# A nanobody against Death on curing protein, change by change

We begin with a nanobody that lays all three CDR loops, and a little of its framework, against a largely hydrophobic surface of its target, the Death on curing protein from Bacillales.

Here is the target: MDQRLVDIYVNWQVRLDEDEWYFAKAFEAITNGLSAEEAFNYIPNAVRMILLLQDDFLIWNTLYFLIRLYSIIR

And here is the starting design: QVQLQESGGGLVQAGGSLRLSCAASGSISSDFFMGWYRQAPGKQRELVAVIVLDVEAAADSVKGRFTISRDNAKNTVYLQMDSLRPEDTAVYYCNAVRYDDQIKLYWGQGTQVTVSS

A model of the two together, with the target as the first chain:
Amino acid sequence: MDQRLVDIYVNWQVRLDEDEWYFAKAFEAITNGLSAEEAFNYIPNAVRMILLLQDDFLIWNTLYFLIRLYSIIR
Amino acid sequence: QVQLQESGGGLVQAGGSLRLSCAASGSISSDFFMGWYRQAPGKQRELVAVIVLDVEAAADSVKGRFTISRDNAKNTVYLQMDSLRPEDTAVYYCNAVRYDDQIKLYWGQGTQVTVSS
Repeated sequence: MDQRLVDIYVNWQVRLDEDEWYFAKAFEAITNGLSAEEAFNYIPNAVRMILLLQDDFLIWNTLYFLIRLYSIIR
Repeated sequence: QVQLQESGGGLVQAGGSLRLSCAASGSISSDFFMGWYRQAPGKQRELVAVIVLDVEAAADSVKGRFTISRDNAKNTVYLQMDSLRPEDTAVYYCNAVRYDDQIKLYWGQGTQVTVSS
């Protein structure tokens, strides 16, 4: 699994307290500049992360990441 | 509006198999995320399997035993459950996430799976 994605969830509560846009910025850093093929190939990382999280708030934030990938793919 | 209906639950002995179905009342072609959750009494809801843009995966707790699939022609998502254990006893819910201009989340009513020892 891509460590950049995993690192987003490390200390996320503190990071979100410091910046209300934390998740949006962190996900944008991964998705900026991706081609459609690269975005499609990233889907398995996002899927595995959702299966590990088991926290409704974190799952919802990761769904927005999936939507960004989907928007690039289509 | 899409409605989801689960079926296929029931009582099964440990080591047995069940196949759950989640039938949608409308098209699911715009649903990029389909999933199966389960909730046992007194426990938190657990996501056990998902399909995202034809990428299928199951949670580690059920990996190798549960397989998710879908049939777009029938607007149906399946959960094949093999090598069932008493700890798999739960109400199983399917859900879908649609994104047009807004995110919409759809849930079924659930189907009971009971695994006896």

Every structure and binding outcome here is predicted, and none is measured. Numbering runs sequentially along each chain, without an antibody scheme.

In CDR1, F32 rests against target L66, I67 and Y70, and F33 against target L63. In CDR2, V50, V52, L53 and V55 together cover target I43, P44, V47, L51, L66 and Y70. In CDR3, Y99 and I103 share target I67, with I103 also reaching target Y64, while L105 meets target W60. Framework L47 touches target L51 and makes a backbone hydrogen bond to target Q54, and framework K63 sits near the like charge of target R48.

This design is our first template, the best so far, from which a mutant is made and against which it is judged.

## I103F

Put simply, I103F is predicted to leave this binder sticking about as tightly as before. The CDR3 isoleucine touches target Y64 and I67, whereas the phenylalanine keeps only I67, and binder Y99 shifts from target I67 to Y70. This looks like an even trade of hydrophobic contacts, and the template stays.

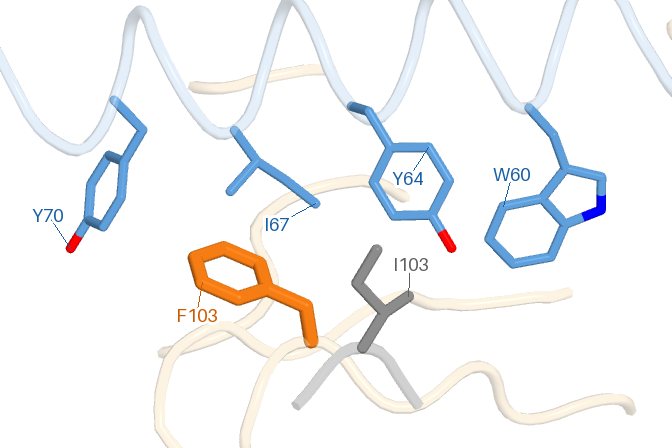
I103F near target W60, Y64, I67 and Y70, with the old side chain gray, the new one orange and target residues blue. Here and below, any dashes link polar atoms that lie close in one sampled model; the text follows the consensus of the predictions, so the two can differ.

## E56T+Y99D+I103F

Carrying E56T+Y99D+I103F, the binder improves on the template in predicted binding. Where Y99 leaned on target I67, D99 lies against target Y70 and R74, hydrogen bonding to the tyrosine and forming a salt bridge with the arginine. F103 now spans target I67, Y70 and R74. Binder position 56 has no stable contact either way, and L47 loses its bond to target Q54.

The new polar pairing plausibly helps, perhaps by seating the phenylalanine differently, but we cannot divide the credit. All three changes enter the template.

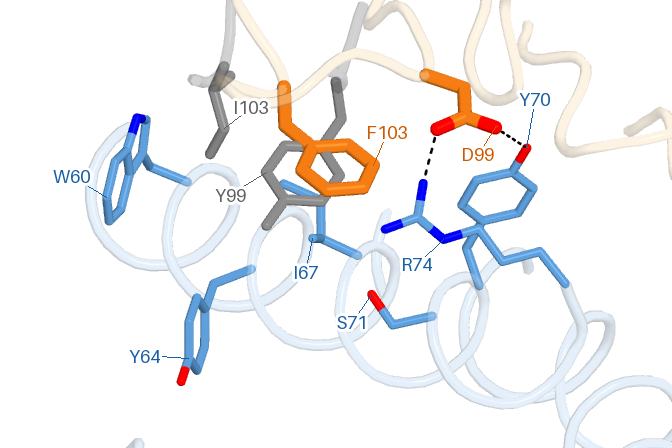
I103F and Y99D with target residues including I67, Y70 and R74.

## F32R

For the F32R mutant, the predicted strength of binding shrinks sharply. The template's ring sits on target L66, I67 and Y70, and with arginine the binder has no reliable placement. The likely problem is a charge that needs water or a partner and meets a greasy patch. We keep F32.

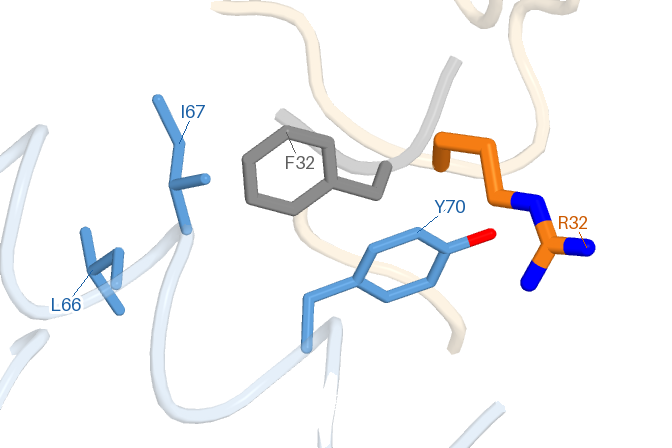
F32R laid onto the template's pose beside target L66, I67 and Y70.

## L53F+D99Y+F103Y

L53F+D99Y+F103Y is predicted to make the binder stick far less tightly. In the template, L53 touches target F40 and Y70, while D99 and F103 both engage target Y70 and R74. The mutant's pose is too uncertain to read. Larger side chains may crowd that tyrosine, and the acid that paired with the arginine is gone, but no single change can be blamed. The template stands.

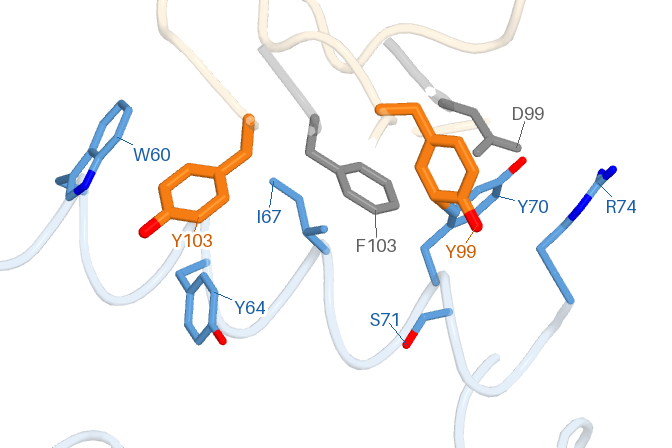
F103Y and D99Y with target residues including I67, Y70 and R74.

## V97I+R98D

With V97I+R98D, the binder is improved in modelled binding. In CDR3, V97 only grazed target I67, while the longer isoleucine settles against both L63 and I67. Binder position 98 holds no lasting contact before or after, yet its neighbours rearrange: D101 takes over the salt bridge to target R74, and D99 makes a backbone hydrogen bond to that arginine.

Fuller packing may help, as may a more negative loop near a positive residue. Both changes go forward.

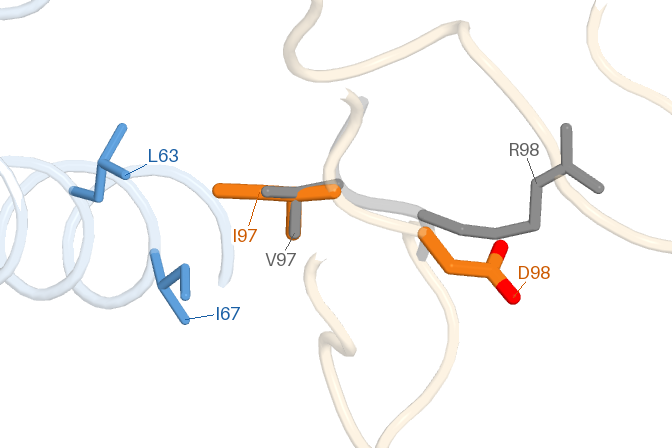
V97I+R98D with target L63 and I67.

## F32Y+F103P

For F32Y+F103P, computed binding strength drops steeply, and no dependable pose emerges. Both template phenylalanines lie on target I67 and Y70. Tyrosine may push a hydroxyl into a nonpolar site, while proline removes a broad ring and could bend CDR3. Either might be responsible, and we keep neither.

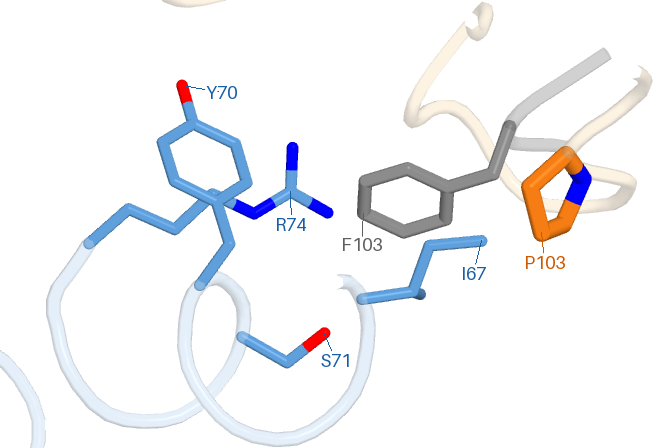
F103P laid onto the template's pose with target I67, Y70, S71 and R74.

## I97Y

Put simply, I97Y gives a much looser predicted grip. Isoleucine reaches target L63 and I67, but tyrosine retains only I67. Elsewhere, binder V50 loses target L51, V55 loses target V47, and D101 loses its salt bridge. Such scattered losses suggest that the ring is too large and shifts the whole binder. I97 stays.

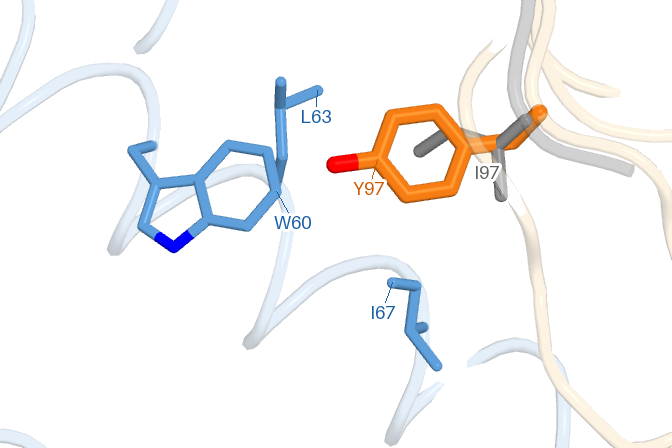
I97Y with target W60, L63 and I67.

## L53G

Carrying L53G, the binder is severely impaired in predicted binding. This CDR2 leucine bridges target F40 and Y70, and without it the binder cannot be placed with confidence. Glycine presumably leaves those aromatic rings uncovered and makes the loop floppier. We keep the leucine.

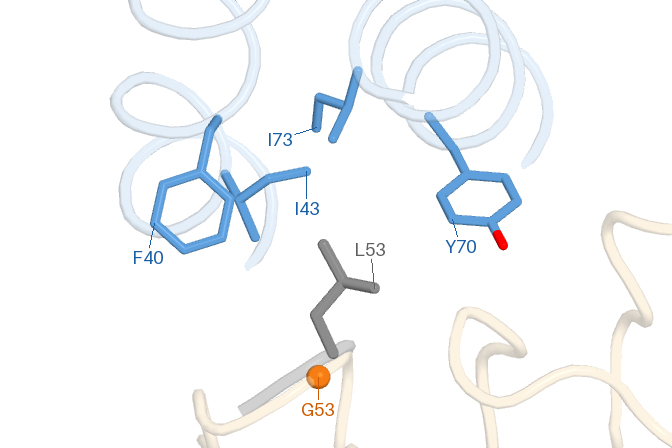
L53G laid onto the template's pose with target F40, I43, Y70 and I73.

## A57G

For the A57G mutant, the expected strength of binding grows. Alanine and glycine both just brush target V47 and L51, so the position's own contacts do not explain it. Nearby, however, binder V50 gains contact with target V47. Perhaps losing a methyl group, or freeing the backbone, lets CDR2 settle closer. A57G joins the template.

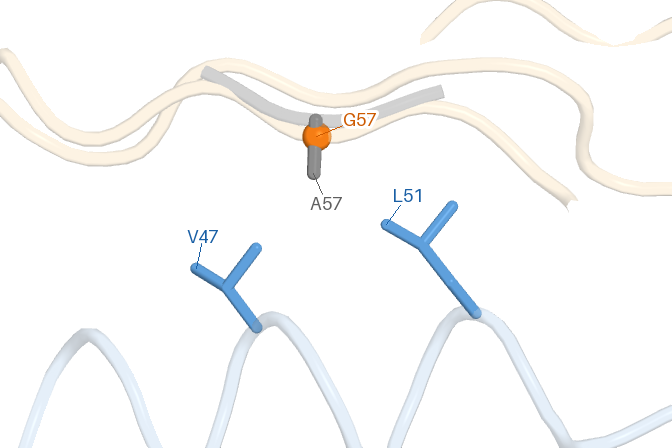
A57G with target V47 and L51.

## I97A

I97A is predicted to make this binder stick less tightly. Alanine gives up isoleucine's hold on target L63 and I67. Binder F103 picks up target W60 and L63, and the salt bridge to target R74 passes from D101 back to D99. Meanwhile, D99 loses its hydrogen bond to target Y70, and F33 loses target L66. The loop seems to rearrange around a gap without making up for it, so I97 remains.

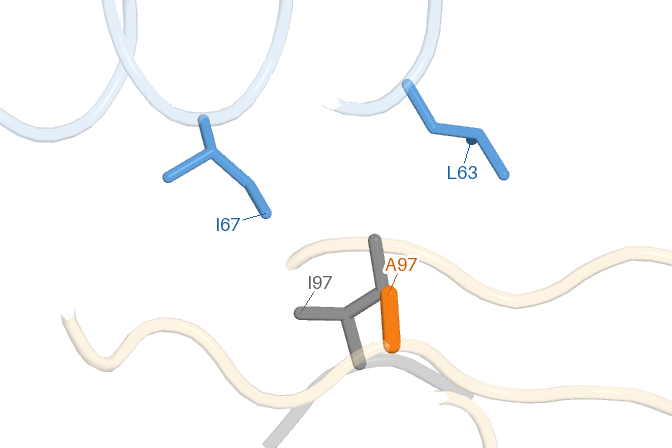
I97A with target L63 and I67.

## F32E+V55D

Carrying F32E+V55D, the binder falls far below the template in computed binding, with no trustworthy pose. F32 had covered target L66, I67 and Y70, and V55 had covered target I43, P44 and V47. Burying a carboxylate on either patch is probably costly, though this mutant cannot separate the two. Both changes are dropped.

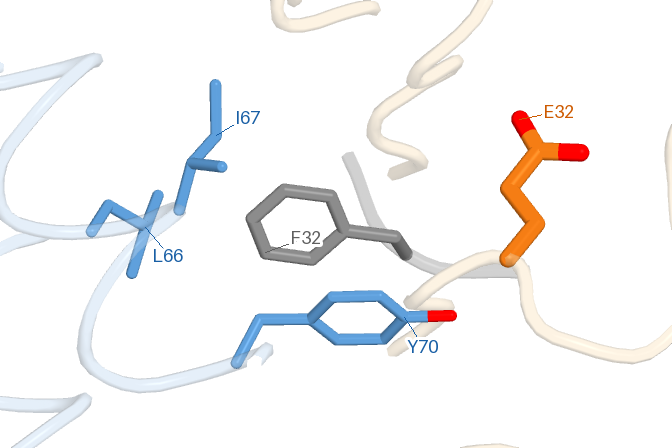
F32E with target L66, I67 and Y70.

## V50M

For V50M, predicted binding strength shrinks. Methionine keeps valine's contacts with target V47 and L51 and even adds target I50. But binder L47 loses that same I50, F33 loses target L66, and I97 loses target L63. The longer side chain appears to win its local contact at the expense of the wider fit. We keep valine.

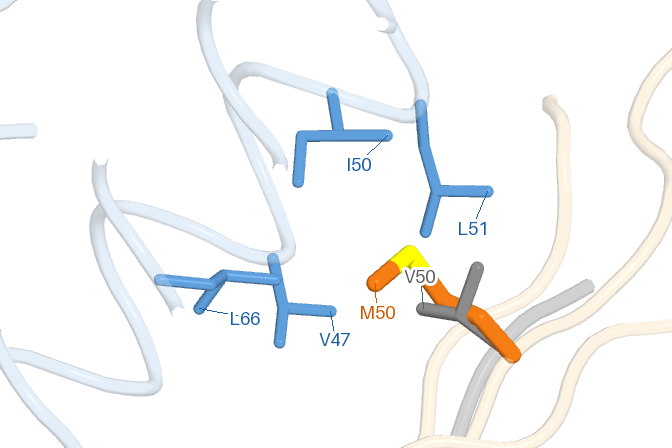
V50M with target V47, I50, L51 and L66.

## F103W

Put simply, F103W is expected to leave the binder sticking much as before. Tryptophan lies on target I67, Y70 and R74, just as phenylalanine does. There seems to be room for a larger ring but nothing more for it to reach, and the template keeps F103.

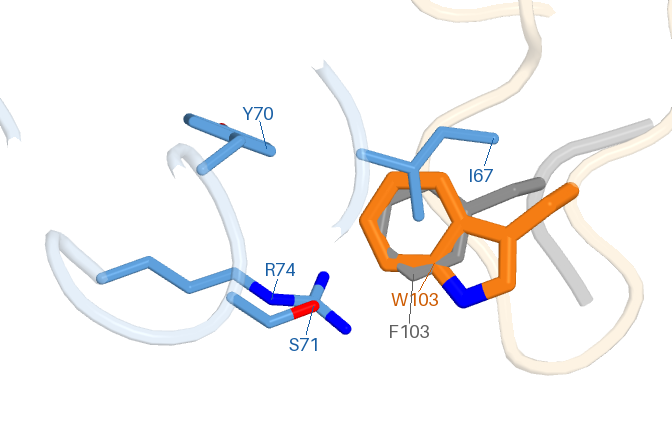
F103W with target I67, Y70, S71 and R74.

## A58L

Carrying A58L, the binder is essentially unchanged in predicted binding. Either side chain at this CDR2 position only skims target L51, so the extra hydrophobic bulk probably goes unused. A58 stays.

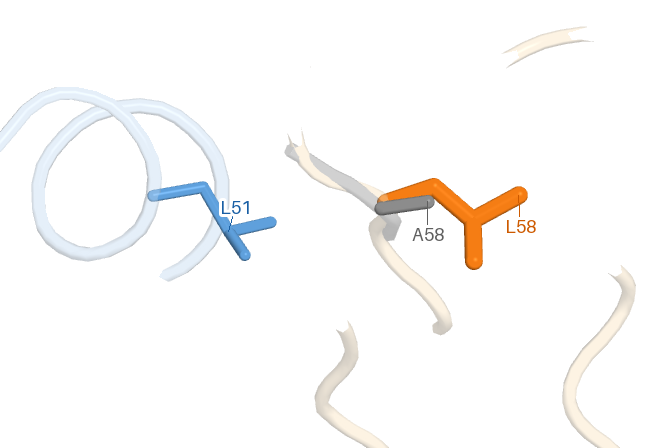
A58L with target L51.

## F33Y+A59T+D101K

For F33Y+A59T+D101K, modelled binding strength persists at about the same level. Y33 keeps target L63 but loses L66, and T59, like alanine, hardly reaches target L51. K101 gives up the salt bridge to target R74, and binder V50 slips off target V47. That salt bridge may therefore be dispensable, as exposed ones often are, although the changes could offset one another. The template is unchanged.

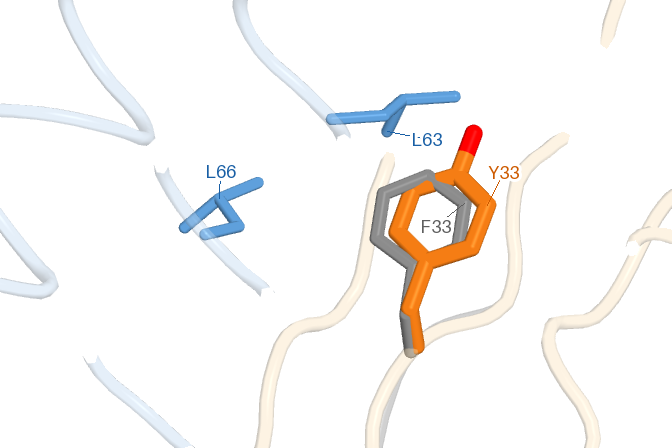
F33Y with target L63 and L66.

## F33L

F33L leaves the predicted grip about where it was. Leucine meets target L63 and L66 as phenylalanine does, though binder V50 loses target V47. Nonpolar bulk apparently suffices here without an aromatic ring. With nothing gained, we keep F33.

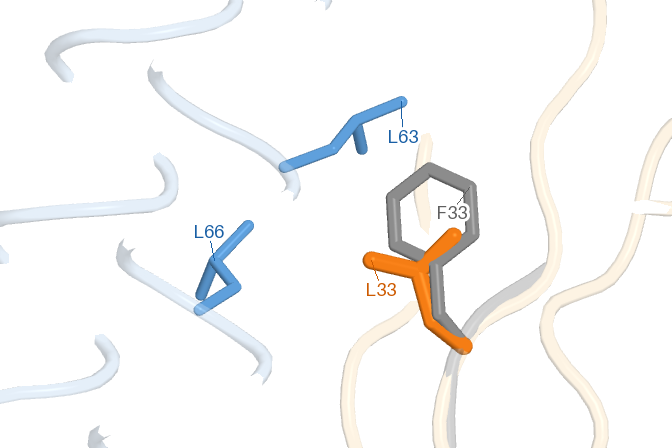
F33L with target L63 and L66.

## F33G+G57L+D101N

With F33G+G57L+D101N, the binder is greatly impaired in predicted binding and finds no convincing pose. The changes remove the ring that covered target L63 and L66, add bulk beside target V47 and L51, and neutralize a partner of target R74. Since the mutant containing D101K held up, a cavity at binder position 33 or crowding at 57 seems likelier than the lost charge. None goes forward.

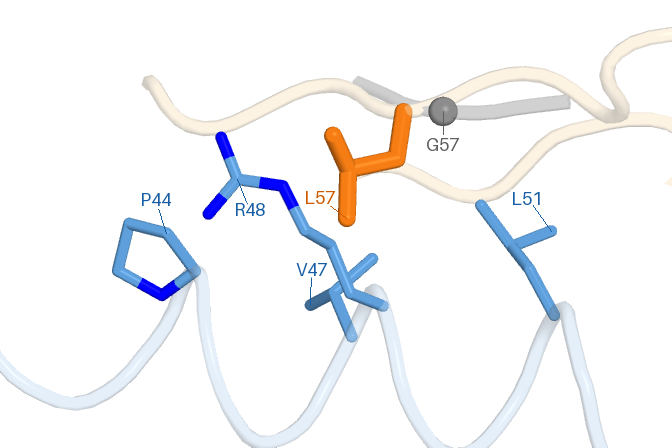
G57L with target P44, V47, R48 and L51.

## L53G+D99Y+L105E

For L53G+D99Y+L105E, computed binding strength falls a long way, and the pose is unresolved. The binder gives up the leucine that lay on target F40 and Y70 and the aspartate that bonded to target Y70 and R74. It also gains a charge where L105 grazed target W60. L53G alone already produces a large loss, so we learn little about the other two. The template stands.

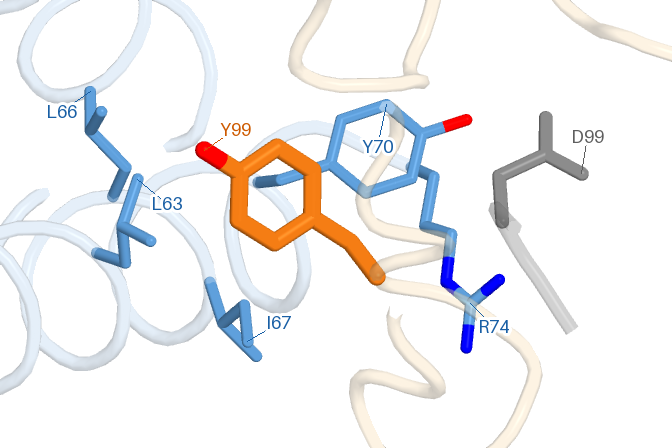
D99Y laid onto the template's pose with target residues including I67, Y70 and R74.

## The design with E56T+A57G+V97I+R98D+Y99D+I103F

The best design overall carries these six changes. It is predicted to bind far better than the start, and its interface is modelled with confidence.

Its sequence is: QVQLQESGGGLVQAGGSLRLSCAASGSISSDFFMGWYRQAPGKQRELVAVIVLDVTGAADSVKGRFTISRDNAKNTVYLQMDSLRPEDTAVYYCNAIDDDDQFKLYWGQGTQVTVSS

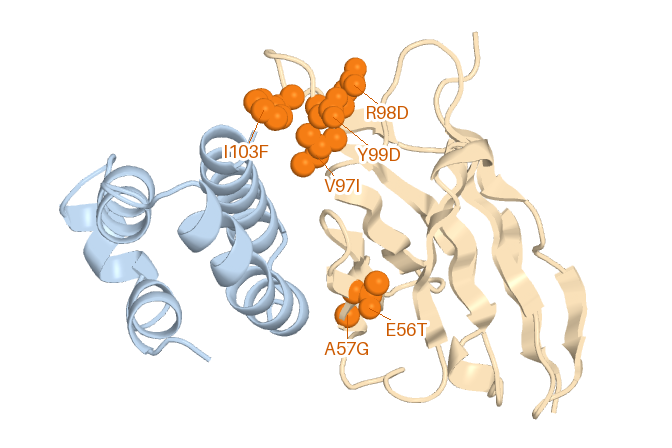
The whole final complex, with the target pale blue, the binder pale orange and side chains that differ from the start as orange spheres.

## What this target wants

The predictions favor a close-fitting hydrophobic cover for the target's helices. Binder F32 on target L66, I67 and Y70, and binder L53 on target F40 and Y70, look central. Binder L47, V50, V52 and V55 cover the helical face from target I43 to L51, with glycine favored nearby at binder position 57. Binder position 33 accepts leucine or an aromatic ring.

In CDR3, they favor a medium, branched side chain at 97, with isoleucine reaching target L63 and I67, and phenylalanine or tropalanine-sized bulk, that is, tryptophan, at 103. At the polar edge, the favored designs bond D99 to target Y70 and R74, while the salt bridge from binder D101 appears optional.

What the predictions discourage is charge on the hydrophobic patches, especially at binder position 32, stripping back the side chains at 53 or 97, and overfilling 50 or 97, where extra bulk comes with lost contacts across the interface.